The site on this Replication protein A, from Bacilli, asks a binder to cover a greasy patch while also satisfying the charges around it. It is a helical surface on which leucine, phenylalanine, tyrosine and methionine lie among lysine, arginine and acidic side chains. The binder is a nanobody of 113 residues. Every structure and outcome here comes from computation, and none has been tested at the bench.

Target sequence: MNDIREANIEDTKPNQPNHTDHLQKQSDEEALKHLELQEMPEDTKRYMNNFSAKEIQIIKSVILKAKRSFNDLYGEVYMLEDMDDELFTVLKRFKGIMVKKQEKLENMQGYLMRSILSELEEMRSTNMRRKNFENSPLNVFKS

Starting nanobody: QVQLVESGGGLVQPGRSLRLSCAASGYRVSDLFHAWYRQAPGKQRELVASISLRLNTNYADSVKGRFTISRDNGKNTVYLQMNSLKPEDTAVYYCNVAGTDYWGQGTQVTVSS

Predicted complex (target, then binder):
Amino acid sequence: MNDIREANIEDTKPNQPNHTDHLQKQSDEEALKHLELQEMPEDTKRYMNNFSAKEIQIIKSVILKAKRSFNDLYGEVYMLEDMDDELFTVLKRFKGIMVKKQEKLENMQGYLMRSILSELEEMRSTNMRRKNFENSPLNVFKS
Amino acid sequence: QVQLVESGGGLVQPGRSLRLSCAASGYRVSDLFHAWYRQAPGKQRELVASISLRLNTNYADSVKGRFTISRDNGKNTVYLQMNSLKPEDTAVYYCNVAGTDYWGQGTQVTVSS
């Protein structure tokens, strides 16, 4: 999946793959996408279907690295489901930027990683403020 | 191509200071989380310090108050300032992009009389 301009394939009838080969390749790609997306949270999974199977593999790798990086750094155990809104938001914006810049996903992995980590830090900051209130002397709902 | 190169290790007497450097290339240090780990002979590798995008830091209890992790975006380098060194700090120190397989080669720190 390098920097690809689609080759200008004018048509070579004697060597064209038959329609059964194309249908099998499409079916294989959809099966691969389904497998890769099984562990993704619902909104993120739904949005990731807008990418190719190869792109999904790359995005999943970056998401898992970012989650591990975040959890390891803060000593946290956030699950993918805990960050579904954040991941969805990042991916939607990321897709728009990738299209605008006409850049391949392979060349934007660092940008995606940074975007996810930044969003997760904001999520944590919000969660910490909520926890601090719940544990404060001002919280009359403690048992 | 992500590369991390540690430097600044050496042999020092107890109570002295060292500053380790982790020069990064292939990415900007301001874009990722970083950590310093160490591994002493016969022990497992352990987290020493970490730093987030927002410069939030965490430290192992054994080094709190003595070690400081920092980041210089202009030099694309992460540092570990180690003060009041003890023989127990003797180890190979590694720089890491946190949660990833990107590691430096390590730099030896030996604290001994």
């Amino acid at each position: 999946m390098n920097d690809i301009r689609e080759a200008n394939i004018e048509d070579t009838k004697p060597n064209q793959p038959n329609h059964t080969d194309h249908l099998q390749k499409q079916s294989d790609e959809e099966a691969l996408k389904h497998l890769e997306l099984q562990e993704m949270p619902e909104d993120t999974k739904r949005y990731m279907n807008n990418f190719s199977a190869k792109e999904i593999q790359i995005i999943k790798s970056v998401i898992l690295k970012a989650k591990r990086s975040f959890n390891d750094l803060y000593g946290e155990v956030y699950m993918l489901e805990d960050m579904d809104d954040e991941l969805f938001t990042v991916l939607k914006r990321f897709k728009g930027i990738m299209v605008k810049k006409q850049e391949k996903l392979e060349n934007m992995q660092g940008y995606l990683m940074r975007s996810i980590l930044s969003e997760l830090e904001e999520m944590r900051s919000t969660n910490m403020r909520r926890k601090n209130f719940e544990n404060s002397p001002l919280n009359v709902f403690k048992s | 191509q992500v590369q991390l190169v540690e430097s600044g290790g050496g042999l020092v007497q107890p109570g002295r200071s060292l500053r380790l450097s982790c020069a990064a290339s292939g990415y900007r240090v301001s874009d990722l989380f970083h950590a310093w780990y160490r591994q002493a002979p016969g022990k497992q590798r352990e987290l020493v310090a970490s730093i987030s995008l927002r410069l939030n830091t965490n430290y192992a209890d054994s080094v709190k108050g003595r070690f400081t992790i920092s980041r210089d975006n202009g030099k694309n380098t992460v540092y570990l300032q180690m003060n009041s060194l003890k023989p127990e700090d003797t180890a190979v120190y590694y720089c890491n992009v946190a949660g990833t397989d990107y590691w430096g080669q390590g730099t030896q720190v030996t604290v001994s009389s």

Numbering runs sequentially along each chain rather than following an antibody scheme. At the start, the binder's Phe33 in CDR1 lies against the target's Ser69, Phe70, Leu73, Leu117 and Glu121. CDR2 reaches the target's Tyr74, Glu121 and Glu122, while CDR3 makes a backbone hydrogen bond to Ser69. Each trial alters the working design, the best one so far.

## Trial 1: positions 52 and 101

Carrying S52I and D101Y, the binder is predicted to bind far worse than the start. Its Ser52 in CDR2 touches the target's Leu73 and hydrogen-bonds to Tyr74 and Glu121, whereas Asp101 in CDR3 has no steady partner. The variant cannot be placed reliably. Losing the serine hydroxyl is a plausible cause, though the changes are not separated, and neither is kept.

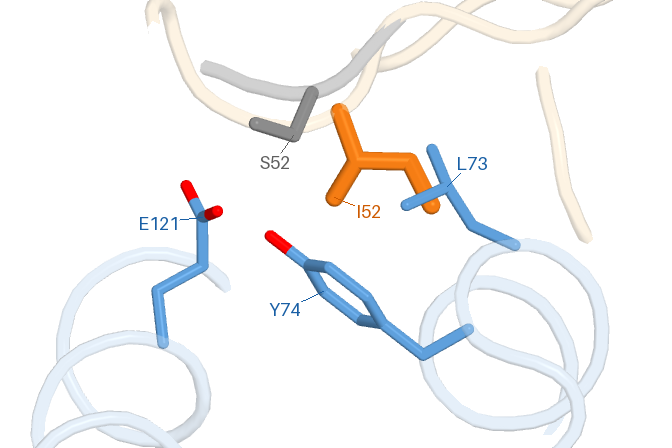
S52I overlaid on the earlier pose near Leu73, Tyr74 and Glu121, with the old side chain gray, the new one orange and target residues blue. These views use one predicted model apiece and draw its polar contacts as dashes; the text counts only contacts that most of the models share.

## Trial 2: positions 32 and 99

In silico, L32P with G99N should lower affinity sharply. The binder's Leu32 rests on the target's Met113, and Gly99 only grazes Lys65, Arg68, Ser69 and Asp72. Proline may distort CDR1, or asparagine may crowd CDR3, but no trustworthy structure emerges to decide between them. Both are dropped.

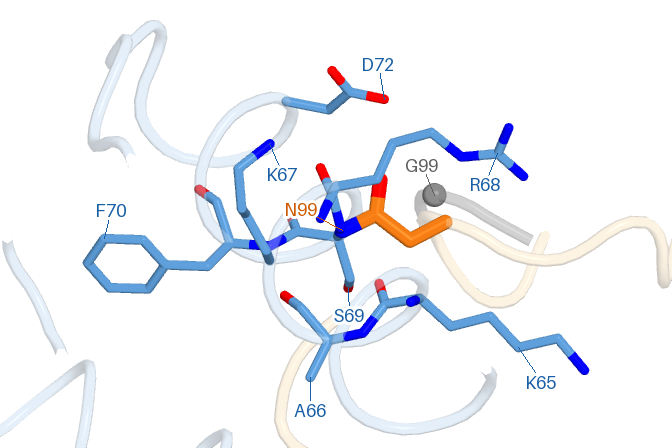
G99N overlaid on the earlier pose, beside the target's Lys65, Arg68, Ser69 and Asp72.

## Trial 3: positions 31 and 51

The binder with D31S and I51W is a much weaker predicted hit, and is set aside. Serine cannot reproduce the salt bridge from the binder's Asp31 to the target's Arg114. Ile51 hardly reaches the target's Leu73, so tryptophan there might instead disturb the nanobody's own packing. The variant's placement is too uncertain to tell.

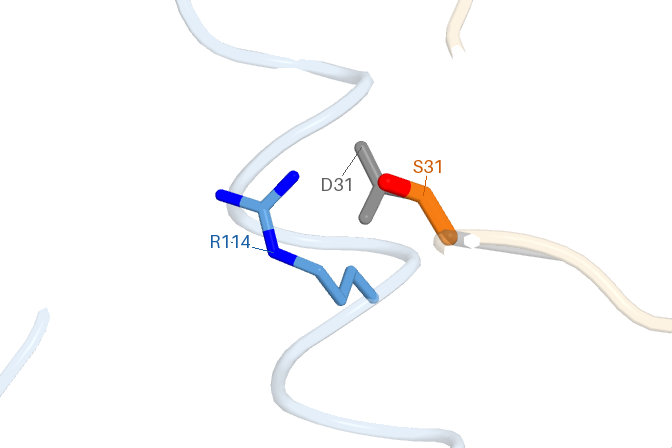
D31S overlaid on the earlier pose, facing the target's Arg114.

## Trial 4: positions 52 and 53

Grafting S52F and L53R onto the working design greatly loosens its modelled grip. The Ser52 hydroxyl goes again, and Leu53, which covers the target's Leu117 and Ser118, becomes a cation near the target's Arg114. Either could explain why no convincing complex forms, and neither is retained.

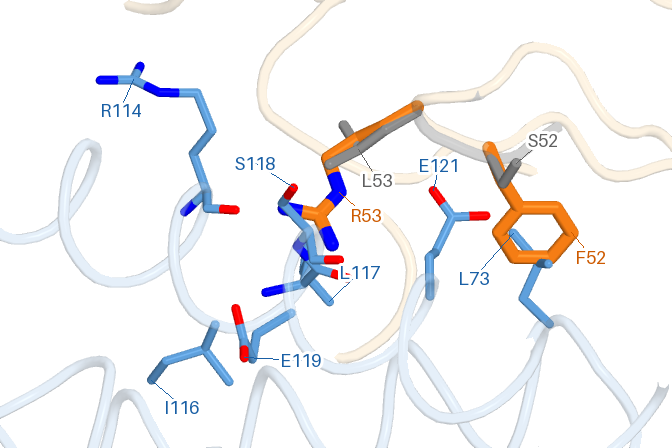
S52F and L53R overlaid on the earlier pose, among the target's Leu73, Arg114, Leu117, Ser118 and Glu121.

## Trial 5: positions 56 and 98

The N56D and A98P variant is expected to bind far more tightly, and becomes the working design. In CDR3, Pro98 keeps alanine's backbone hydrogen bond to the target's Ser69 and adds contact with Asp72 and Leu73. The neighbouring Gly99 gains a backbone bond to Asp72. Proline may be both filling space and steadying the loop.

In CDR2, Asp56 keeps the hydrogen bond to the target's Tyr74 but brings a like charge near Glu121. The binder's Ser52 loses Leu73 and its bond to Tyr74, and Asn58 loses a bond to the Leu73 backbone. The new contacts point toward proline, but the gain belongs to the pair.

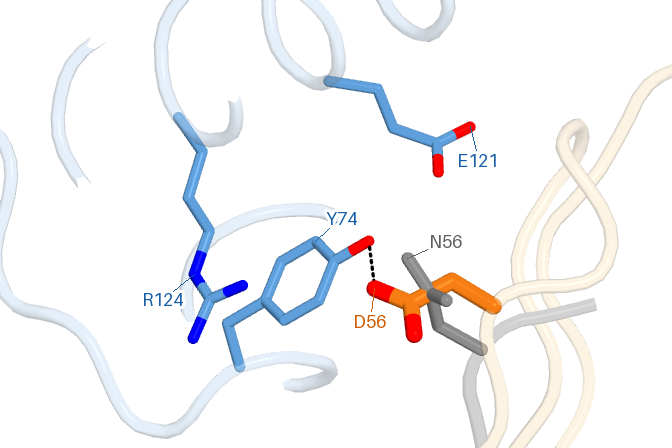
N56D beside the target's Tyr74, Glu121 and Arg124.

## Trial 6: positions 33 and 54

With F33V and R54K, the binder is predicted to bind far worse, so the working design stands. Valine is too short to span the surface that Phe33 covers. Lysine keeps the charge of Arg54, which pairs with the target's Glu122, but lacks its broad guanidinium group. Without a dependable structure, the loss cannot be apportioned.

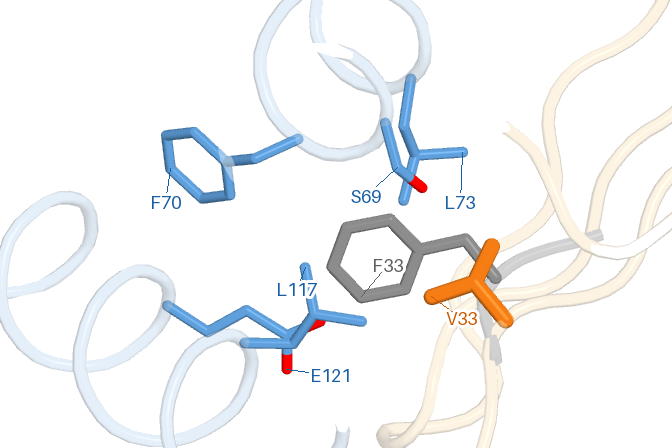
F33V with the target's Ser69, Phe70, Leu73, Leu117 and Glu121.

## Trial 7: position 99

G99F alone should cut computed affinity severely, and is discarded. The binder's Gly99 now makes backbone hydrogen bonds to the target's Arg68 and Asp72, so CDR3 runs close to the helix. The variant finds no settled position, which suggests that a phenyl ring does not fit there.

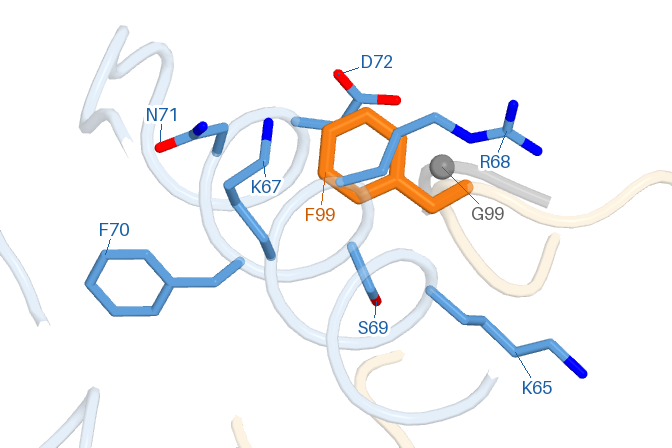
G99F overlaid on the earlier pose, against the target's Lys65, Arg68, Ser69 and Asp72.

## Trial 8: positions 30 and 99

S30H with G99S makes a far weaker predicted hit, and neither is kept. Both positions bind through their backbones, Ser30 in CDR1 to the target's Arg114 and Gly99 to Arg68 and Asp72. The new side chains might upset either arrangement, but the variant has no reliable structure and the old contacts do not settle the cause.

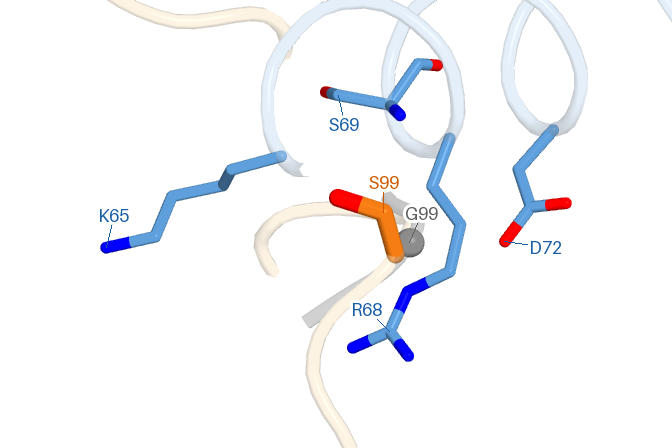
G99S overlaid on the earlier pose, near the target's Lys65, Arg68, Ser69 and Asp72.

## Trial 9: position 32

Adding L32Y improves the modelled grip, and it joins the working design. Tyr32 keeps leucine's contact with the target's Met113 and extends to Gly110. Glycine leaves the helix surface open, which probably suits a flat ring. The binder's Asp31 also reaches Gly110, Phe33 picks up Tyr74, and Ser52 regains Leu73. The gain comes despite Pro98 leaving Leu73, and Leu53 and Arg54 losing their backbone bonds to the target's Glu121.

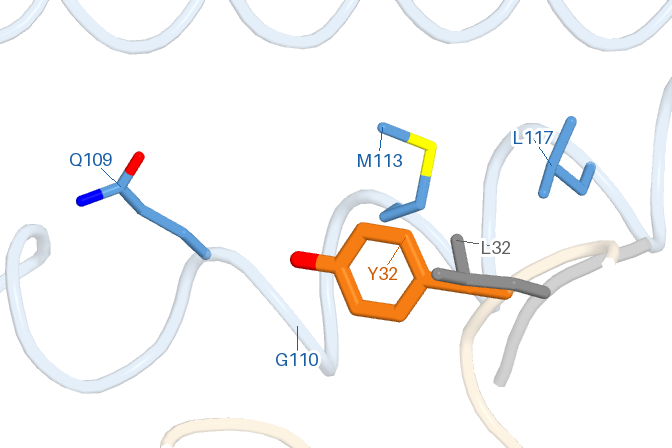
L32Y alongside the target's Gln109, Gly110, Met113 and Leu117.

## Trial 10: positions 33 and 50

The F33Y and S50F variant is expected to bind much less tightly. Locally it looks attractive: Tyr33 keeps the phenylalanine contacts and hydrogen-bonds to the target's Glu121, while Phe50 in CDR2 adds Asp72 to serine's contact with Leu73. However, the binder's Ser52 loses Leu73 and its hydrogen bonds to Tyr74 and Glu121. The added bulk may push it aside, and both changes are rejected.

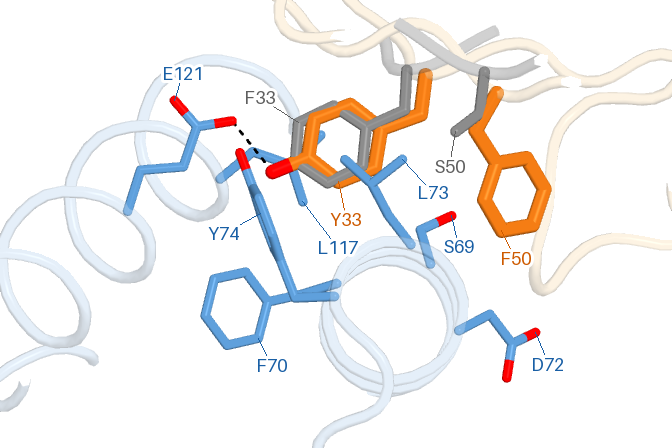
F33Y and S50F around the target's Asp72, Leu73, Tyr74, Leu117 and Glu121.

## Trial 11: positions 53 and 100

Carrying L53I and T100D, the binder is predicted to bind about as well as the working design, which stays in place. Ile53 covers the target's Arg114, Leu117 and Ser118 just as leucine does. In CDR3, Asp100 gives up threonine's contact with the target's Lys65 and forms no steady salt bridge. The binder's Pro98 gains Asp72 and Leu73, while Ser52 loses Leu73 and both Ser52 and Asp56 lose bonds to Tyr74. These shifts may roughly cancel.

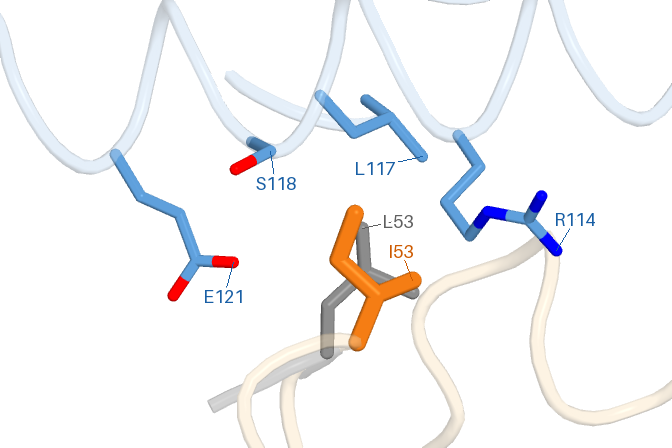
L53I against the target's Arg114, Leu117, Ser118 and Glu121.

## Trial 12: position 33

In silico, F33L should lower affinity steeply, and it is not adopted. Leu33 still reaches the target's Leu73 and Leu117 but loses Ser69, Phe70, Tyr74 and Glu121. The binder's Ser52 also loses Leu73 and its hydrogen bonds, and a regained contact between Pro98 and Leu73 does not compensate. Since this is a single change, hydrophobicity alone appears insufficient here, and the ring's breadth probably matters.

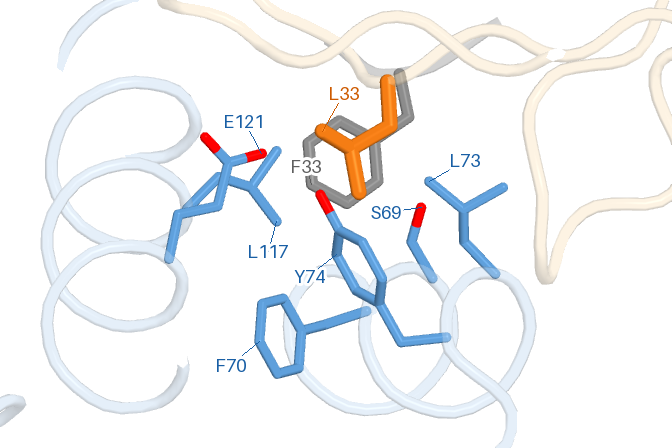
F33L within the target's Ser69, Phe70, Leu73, Tyr74, Leu117 and Glu121.

## Trial 13: positions 55 and 99

The binder with L55G and G99A is a stronger predicted hit, and both changes are carried forward. Ala99 trades glycine's backbone bond to the target's Arg68 for nonpolar contact with Lys65 and Arg68, presumably along their aliphatic stems. Position 55 has no steady target contact before or after, but its neighbours Leu53 and Arg54 recover their backbone bonds to the target's Glu121. Glycine may ease the CDR2 turn, so either change could contribute.

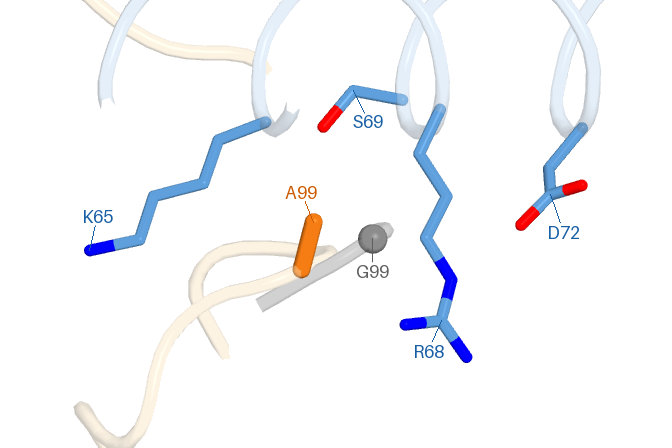
G99A next to the target's Lys65, Arg68, Ser69 and Asp72.

## Trial 14: positions 33 and 99

Introducing F33W and A99D loosens the modelled grip drastically, and both are abandoned. Tryptophan may overfill the space that Phe33 occupies. Aspartate replaces the methyl touching the target's Lys65 and Arg68 with a charge that could pair with them, but could also repel Asp72. The variant cannot be positioned with any assurance, so these remain guesses.

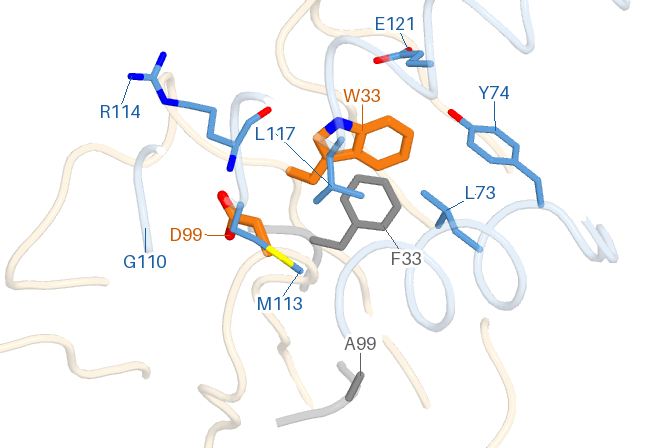
F33W and A99D, with the target's Leu73, Tyr74, Met113, Leu117 and Glu121.

## Trial 15: positions 53 and 58

The L53E and N58V variant is expected to bind far less tightly, and is not kept. Glutamate puts a negative charge where Leu53 covers the target's Leu117, close to Glu121. Valine replaces the CDR2 asparagine that touches the target's Leu73. The charge seems the likelier problem, but no credible complex is available to confirm it.

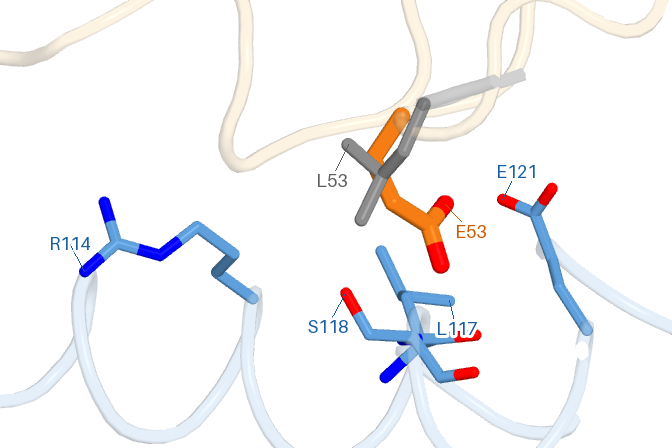
L53E overlaid on the earlier pose, near the target's Arg114, Leu117, Ser118 and Glu121.

## The resulting design

The best design is the one from trial 13, carrying L32Y, L55G, N56D, A98P and G99A. It is predicted to bind far better than the start, and its interface is modelled with confidence. Like charges remain close in places: the binder's Arg28 is near the target's Arg114, and its Asp56 is near Glu121.

Final nanobody: QVQLVESGGGLVQPGRSLRLSCAASGYRVSDYFHAWYRQAPGKQRELVASISLRGDTNYADSVKGRFTISRDNGKNTVYLQMNSLKPEDTAVYYCNVPATDYWGQGTQVTVSS

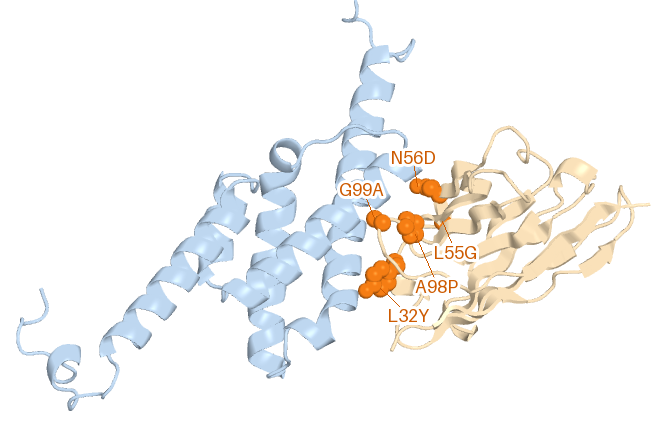
The whole final complex, with the target pale blue, the binder pale orange and the side chains that differ from the start as orange spheres.

## What this target wants

The predictions favor phenylalanine at binder position 33, spanning the patch around the target's Phe70, Leu73 and Leu117, with tyrosine at 32 over Gly110 and Met113. Position 53 appears to need an aliphatic side chain, either leucine or isoleucine. Around this core, the best model uses Asp31 against the target's Arg114, Arg54 against Glu121 and Glu122, a small hydroxyl at 52 for Tyr74 and Glu121, and Asp56 for Tyr74, although none of these is tested alone. In CDR3 the predictions favor Pro98 and Ala99 close against the target helix, gains that arrive together with Asp56 and Gly55 respectively.

The clearest things to avoid are leucine at 33 and phenylalanine at 99, each predicted to be very costly by itself. Paired changes also argue, less firmly, against other replacements at 33, bulk at 50 or 52, charge at 53, and polar side chains at 99.